Designing a nanobody against the tpzA carrier domain

The target is the carrier domain of the nonribosomal peptide synthetase tpzA from Aspergillus terreus.

Target sequence: SEVEHLIHAIVCEILAIRSDQVSMRDDFFHLGGNSMSAIKLAAAAKRRSLKLVVADIFKHSVLADMATVALKTS

Starting nanobody: EVQLVESGGGLVQPGGSLRLSCTTSTSSFSFIYHGWYRQAPGKQRELVASIFGNGRTLYADSMKGRFTISRDNARNTVFLEMNNLTTEDTAVYYCNAWELAGEYFIAEYWGQGTQVTVSS

Co-folded model of the target and the binder:
Amino acid sequence: SEVEHLIHAIVCEILAIRSDQVSMRDDFFHLGGNSMSAIKLAAAAKRRSLKLVVADIFKHSVLADMATVALKTS
Amino acid sequence: EVQLVESGGGLVQPGGSLRLSCTTSTSSFSFIYHGWYRQAPGKQRELVASIFGNGRTLYADSMKGRFTISRDNARNTVFLEMNNLTTEDTAVYYCNAWELAGEYFIAEYWGQGTQVTVSS
């Protein structure tokens, strides 16, 4: 989906990982995410008009689940 | 005021074990993350282990399965069990915790650190 593509792109940029090394089934924190990058992810999503707050990222840290939450709340 | 207090550090011989404790002054239910970091003399602070509010754990690759993080919510305490210690594990160990401070903010807290020295 468009939301999945957007979250995937933001995660790759923030964590400095190649797009072919990140799956939507991956966990943001397993990929190397931390508190700072979680804040950056939420802020980047907000700039793209996706409502994805910090609590959502911690609760739904698998990227596909995160995209589902962002779509439902947007 | 949130305070994190580390304990359990000390002097240990190579191959020995220690358990570090981090107790918070408030209920640990409010924290979404705890982490243990360490900083050896002349080195940058590095992550050792993390435990999230849902109980998931992450470990730095360099820990080689020797360290275990756990949480006792009833005692507002997070533990780091360290086994088979070597001189390379000598460092000040810091407790770190994150608390939600709004939809786009996290409050981060650090303890004062506890010294672990591995020496024969």

The site is largely helical, with nonpolar target residues such as Phe29, Ile39, Val54 and Phe58 alongside polar ones such as Asp27, Ser35 and Lys46. Numbering is sequential along each chain, without an antibody scheme. All structures and changes in binding here are computed, not measured.

1. Q: What does Y104R, in the binder's CDR3 loop, do?
A: It is predicted to destabilize the complex. Tyr104 rests against target Ala42, Lys46 and Val53, whereas the arginine design cannot be placed reliably. A positive charge near that lysine may be unwelcome.

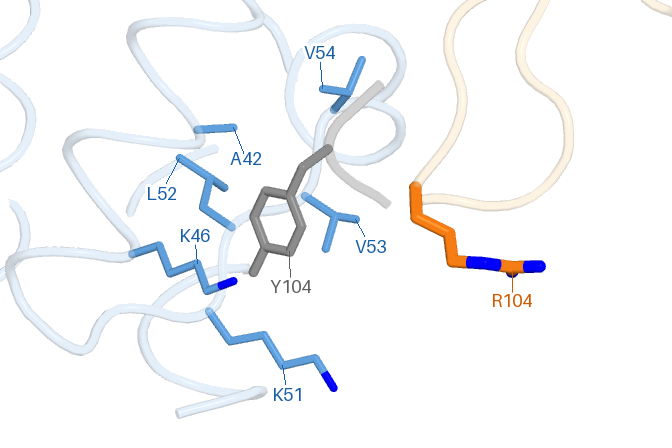
Y104R overlaid on the earlier pose, with the old side chain gray, the new one orange and target residues, including Ala42, Lys46 and Val53, blue. In every panel, a dashed line is a polar contact in that particular model; the text counts only contacts that most of the models share.

2. Q: What about the uncharged replacement Y104M?
A: The modelled interface deteriorates. Methionine is nonpolar yet yields no dependable pose, so charge alone seems not to explain this position.

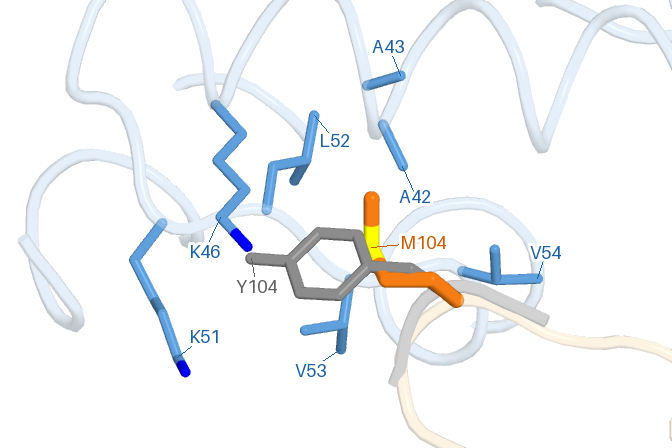
Y104M with target Ala42, Lys46 and Val53.

3. Q: How does L58P, in CDR2, fare?
A: This design is expected to be a weaker binder. Leu58 lies against target Phe29 and His30. Proline's contacts are uncertain, but it has less reach and may distort the backbone.

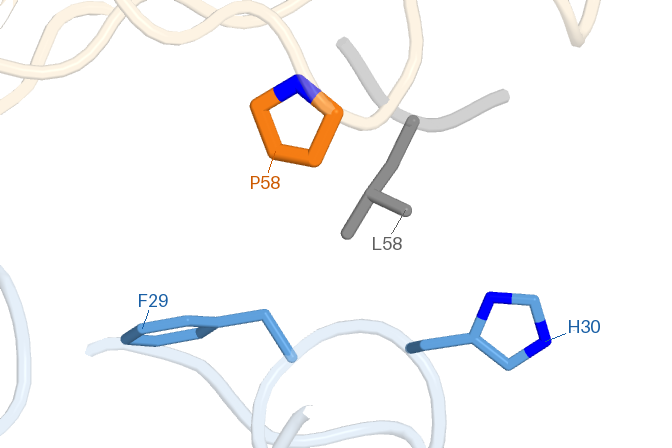
L58P with target Phe29 and His30.

4. Q: What follows from combining R56F in CDR2 with Y104E and E108S in CDR3?
A: The modelled interface deteriorates, leaving the pose unsettled. The binder gives up the Tyr104 ring, Glu108's marginal contact with target Ser35, and Arg56's salt bridge to target Asp27 and hydrogen bond to target Ser61. No single replacement can be blamed.

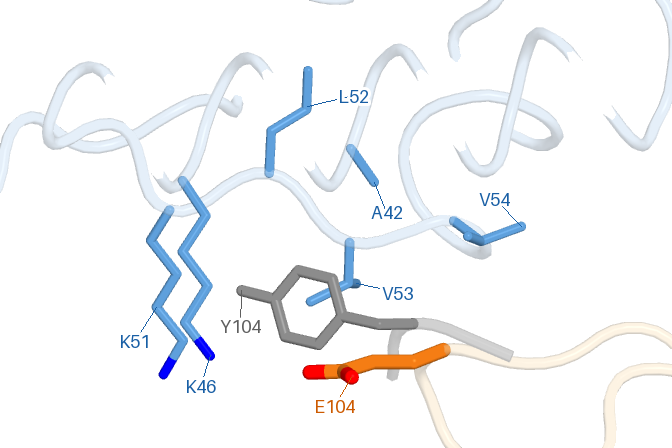
Y104E with target Ala42, Lys46 and Val53.

5. Q: What happens with W98H in CDR3?
A: A weaker binder is expected. Trp98 sits against target Asn34, Ser35 and Phe58. With no trustworthy placement for histidine, the contacts leave the cause open.

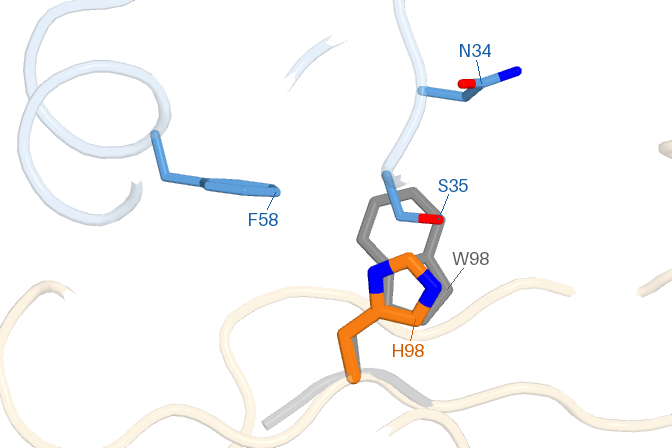
W98H overlaid on the earlier pose, with target Asn34, Ser35 and Phe58.

6. Q: What does F52Y, adding a hydroxyl in CDR2, do?
A: It is predicted to destabilize the complex. Phe52 meets the rings of target Phe29 and Phe58. The new pose is uncertain, but burying a polar group there is plausibly costly.

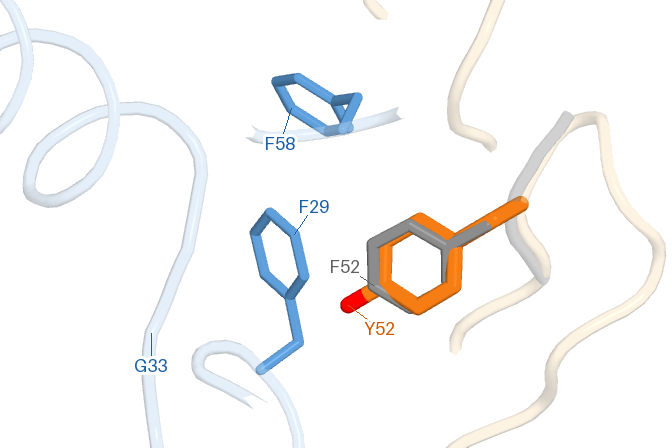
F52Y overlaid on the earlier pose, with target Phe29, Gly33 and Phe58.

7. Q: And R56P?
A: The modelled interface deteriorates, and no clear pose emerges. Proline cannot reproduce arginine's side-chain bonds to target Asp27 and Ser61, a likely part of the cost.

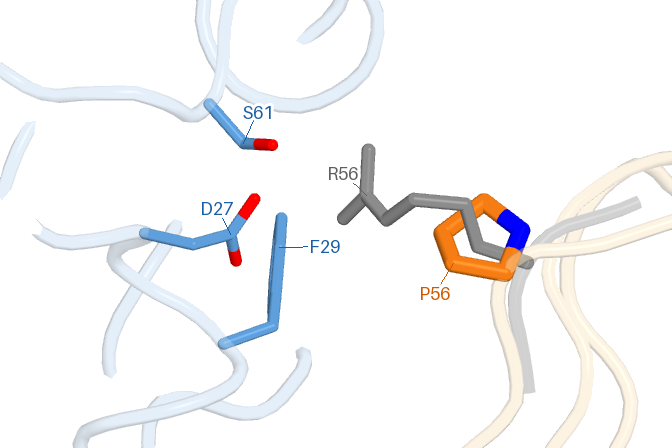
R56P overlaid on the earlier pose, with target Asp27, Phe29 and Ser61.

8. Q: How does L58S compare with the running best?
A: It is expected to be a weaker binder, and its placement is unresolved. Serine and proline both shorten the side chain, suggesting that leucine's nonpolar bulk against target Phe29 and His30 matters.

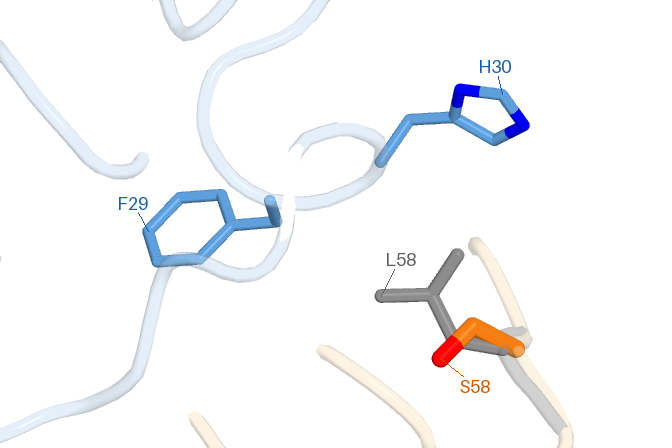
L58S overlaid on the earlier pose, with target Phe29 and His30.

9. Q: What does the branched side chain of Y104L bring?
A: The replacement is predicted to destabilize the complex. Like arginine and methionine, leucine gives no reliable pose, so the patch around target Ala42 and Lys46 may prefer a flat aromatic ring.

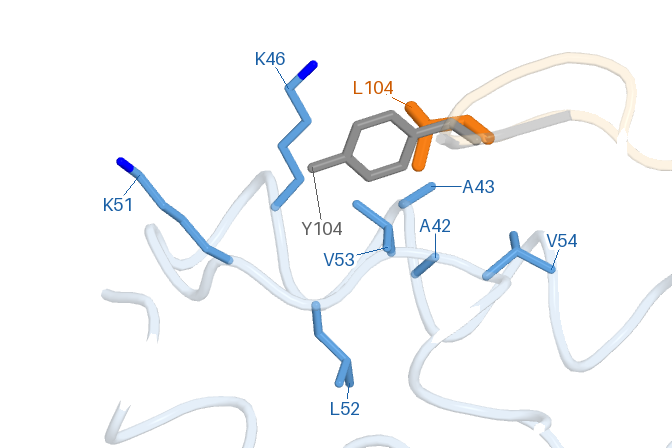
Y104L with target Ala42, Lys46 and Val53.

10. Q: What is the effect of N54D in CDR2?
A: The modelled interface improves, and this design replaces the start as the running best. Neither asparagine nor aspartate holds a steady target contact, but binder Arg56 gains a hydrogen bond to the backbone of target Phe58. The new negative charge may help orient that arginine.

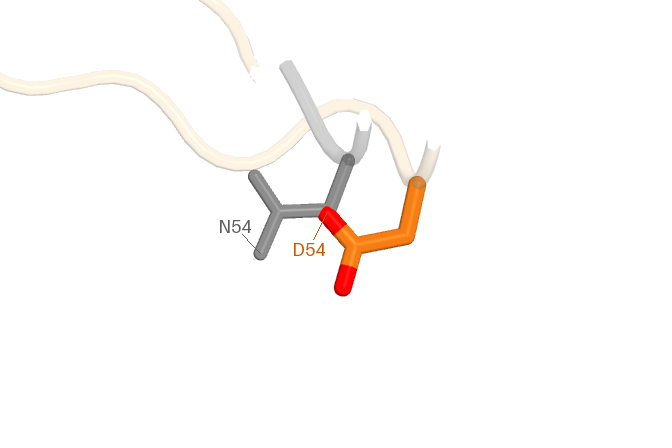
N54D, with no target residue near enough to draw.

11. Q: What comes of trimming one carbon in CDR3 with I106V?
A: A much weaker binder is expected. Ile106 contacts target Ser35, Ile39, Val54 and Phe58, while the valine design has no settled pose. In this loop as it stands, the shorter side chain may leave a gap.

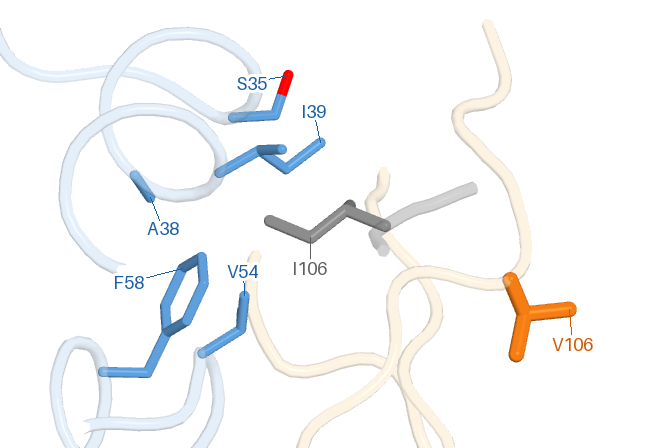
I106V overlaid on the earlier pose, with target Ser35, Ile39, Val54 and Phe58.

12. Q: How does W98N fare?
A: It is predicted to stabilize the complex and joins N54D in the running best. Trp98 by now touches target Phe29, Asn34, Ser35 and Phe58; asparagine keeps only the last. Binder Tyr33 gains contact with target Phe58 and binder Leu58 with target Asp27, while framework Asp61 forms a hydrogen bond to target His30. Binder Leu100 and Ile106 lose target Val54 and Ser35, respectively. Removing the large ring may let the nanobody settle differently, though histidine's result in the starting design suggests that shrinking it is not enough.

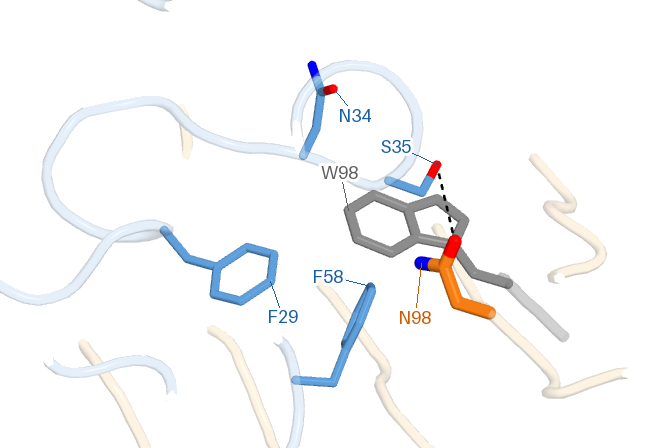
W98N with target Phe29, Asn34, Ser35 and Phe58.

13. Q: What about the polar but neutral R56Q?
A: The modelled interface deteriorates sharply. Arg56 now hydrogen-bonds to target Ser61 and the backbone of target Phe58 and Lys59. Glutamine, whose placement is unclear, probably lacks the reach and donor groups to span them.

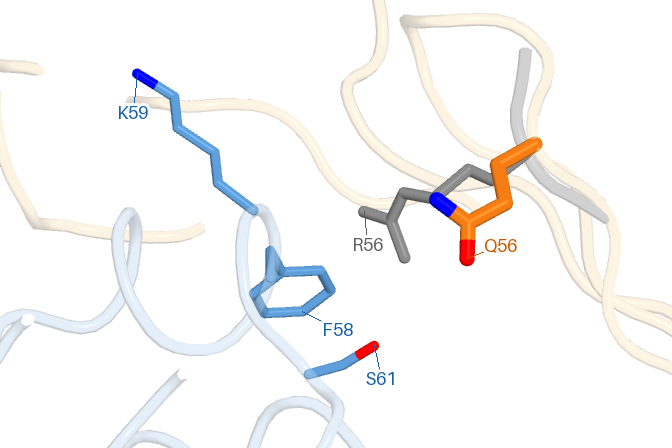
R56Q overlaid on the earlier pose, with target Phe58, Lys59 and Ser61.

14. Q: What does Y33R do in CDR1?
A: It is predicted to destabilize the complex greatly. Tyr33 leans on target Phe58, and arginine yields no dependable arrangement. A charge likely suits this nonpolar spot poorly.

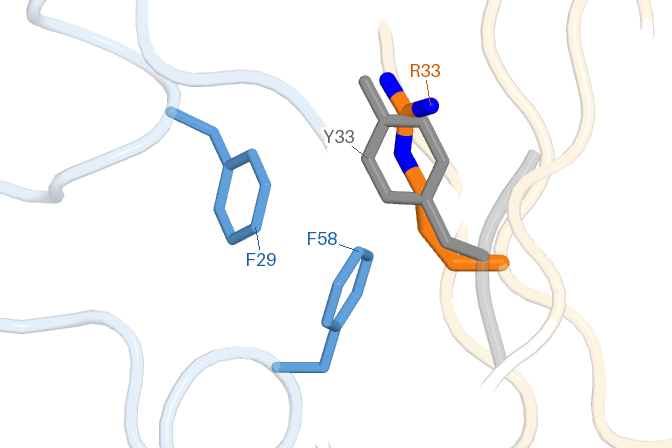
Y33R overlaid on the earlier pose, with target Phe29 and Phe58.

15. Q: How do I32A in CDR1 and A101V and E108S in CDR3 act together?
A: The design is expected to be a far weaker binder, with an uncertain pose. Beforehand, Ile32 covers target Phe58 and Lys59, Glu108 hydrogen-bonds to target Ser35, and Ala101 has no lasting contact. Lost packing or a lost bond could contribute, but the effects cannot be separated.

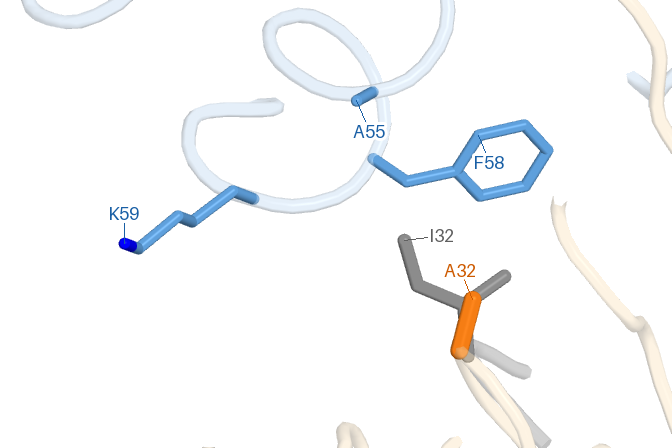
I32A with target Ala55, Phe58 and Lys59.

16. Q: What happens with L100I, F105G and I106V, all in CDR3?
A: The modelled interface improves, and all three enter the running best. Ile100 keeps leucine's contact with target Ala55 and adds target Val54. Gly105 grazes target Ile39 and Val54, where Phe105 had no steady contact. Val106 retains target Ile39 and Val54 but trades Phe58 for Ser35. Binder Glu103 gains a salt bridge to target Lys51, and binder Tyr104 leaves target Val53. Since I106V alone fares badly earlier, these partners or the intervening W98N presumably reshape its surroundings.

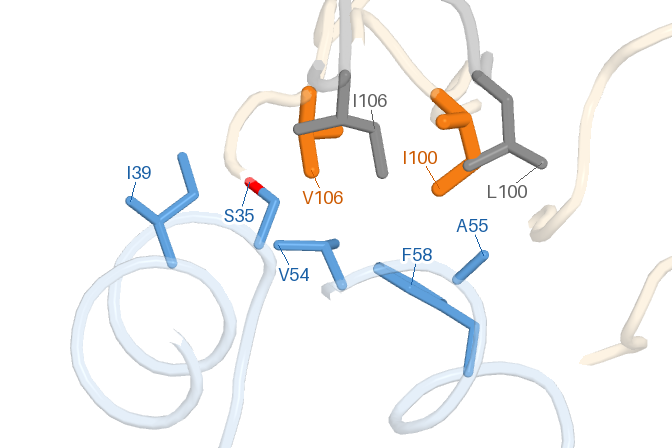
I106V and L100I with target Ser35, Ile39, Val54, Ala55 and Phe58.

17. Q: What follows from D54S, E103S and V106P?
A: Together they are predicted to destabilize the complex severely, and the new contacts are unresolved. In the running best, Glu103 pairs with target Lys51, rests on target Val53 and bonds backbone to backbone with target Val54. Serine cannot form the salt bridge, and proline may bend the loop where Val106 meets target Ile39. Binder Asp54 only brushes target Lys59, but any of the three could contribute.

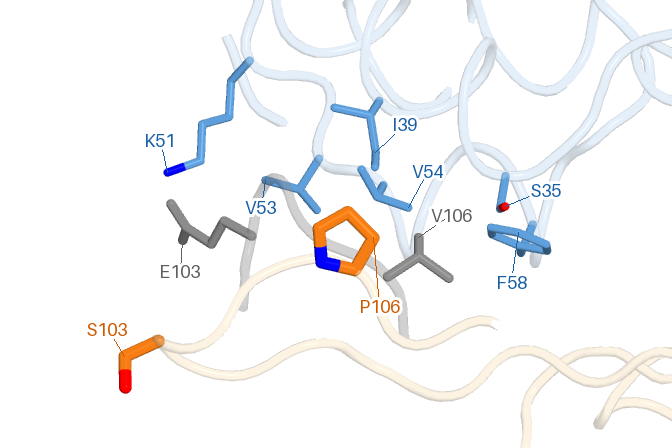
V106P and E103S overlaid on the earlier pose, with target Ile39, Lys51, Val53 and Val54.

18. Q: How does the aromatic replacement R56W compare?
A: A far weaker binder is expected, with no reliable pose. Tryptophan's rigid ring probably cannot reproduce arginine's hydrogen bonds to target Phe58, Lys59 and Ser61.

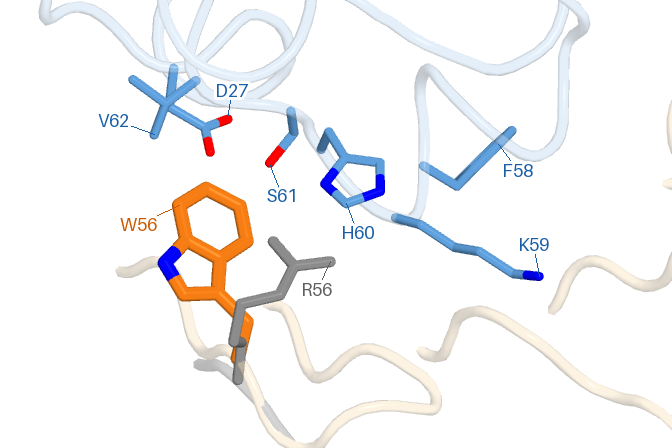
R56W overlaid on the earlier pose, with target Phe58, Lys59 and Ser61.

19. Q: What do Y59F in CDR2, I100D and Y104L do together?
A: The modelled interface deteriorates greatly, and the binder's position becomes uncertain. Tyr59 merely skims target His30, whereas Ile100 covers target Val54 and Ala55, and Tyr104 target Ala42 and Lys46. Aspartate on a nonpolar patch may be costly, and Y104L is unfavorable alone in the starting design, but each one's share is unknown.

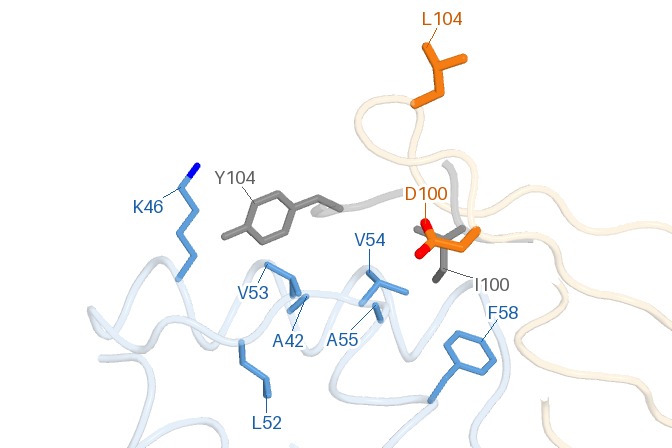
Y104L and I100D overlaid on the earlier pose, with target Ala42, Lys46, Val54 and Ala55.

The overall best is design 16, carrying N54D, W98N, L100I, F105G and I106V. It is expected to be a much stronger binder than the start, and its interface is modelled with moderate confidence.

Final sequence: EVQLVESGGGLVQPGGSLRLSCTTSTSSFSFIYHGWYRQAPGKQRELVASIFGDGRTLYADSMKGRFTISRDNARNTVFLEMNNLTTEDTAVYYCNANEIAGEYGVAEYWGQGTQVTVSS

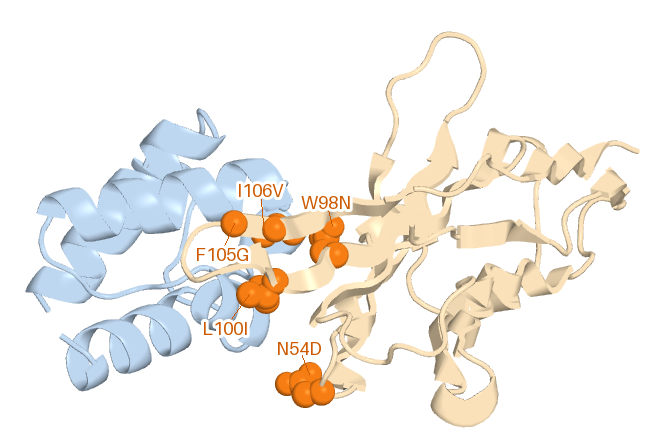
The final complex, with the target pale blue, the binder pale orange and side chains that differ from the start as orange spheres.

What, then, does this target want? The predictions favor nonpolar and aromatic binder side chains around target Phe29 and Phe58, supplied by Ile32, Tyr33, Phe52 and Leu58, with asparagine preferred to tryptophan at binder position 98. Along CDR3, they favor branched nonpolar residues at 100 and 106 against target Val54, and tyrosine at 104 against target Ala42 and Lys46. Valine at 106 is favored only in company with other replacements.

Among polar residues, the predictions favor binder Arg56 bonding to the target backbone and Ser61, with binder Asp54 nearby. The best model also pairs binder Asp61, Glu103 and Glu108 with target His30, Lys51 and Ser35, though none of these is tested alone. In the binder, the predictions argue against replacing Arg56 or Tyr104, shortening Leu58, putting proline at CDR2 contacts, or adding a hydroxyl at 52 or a positive charge at 33.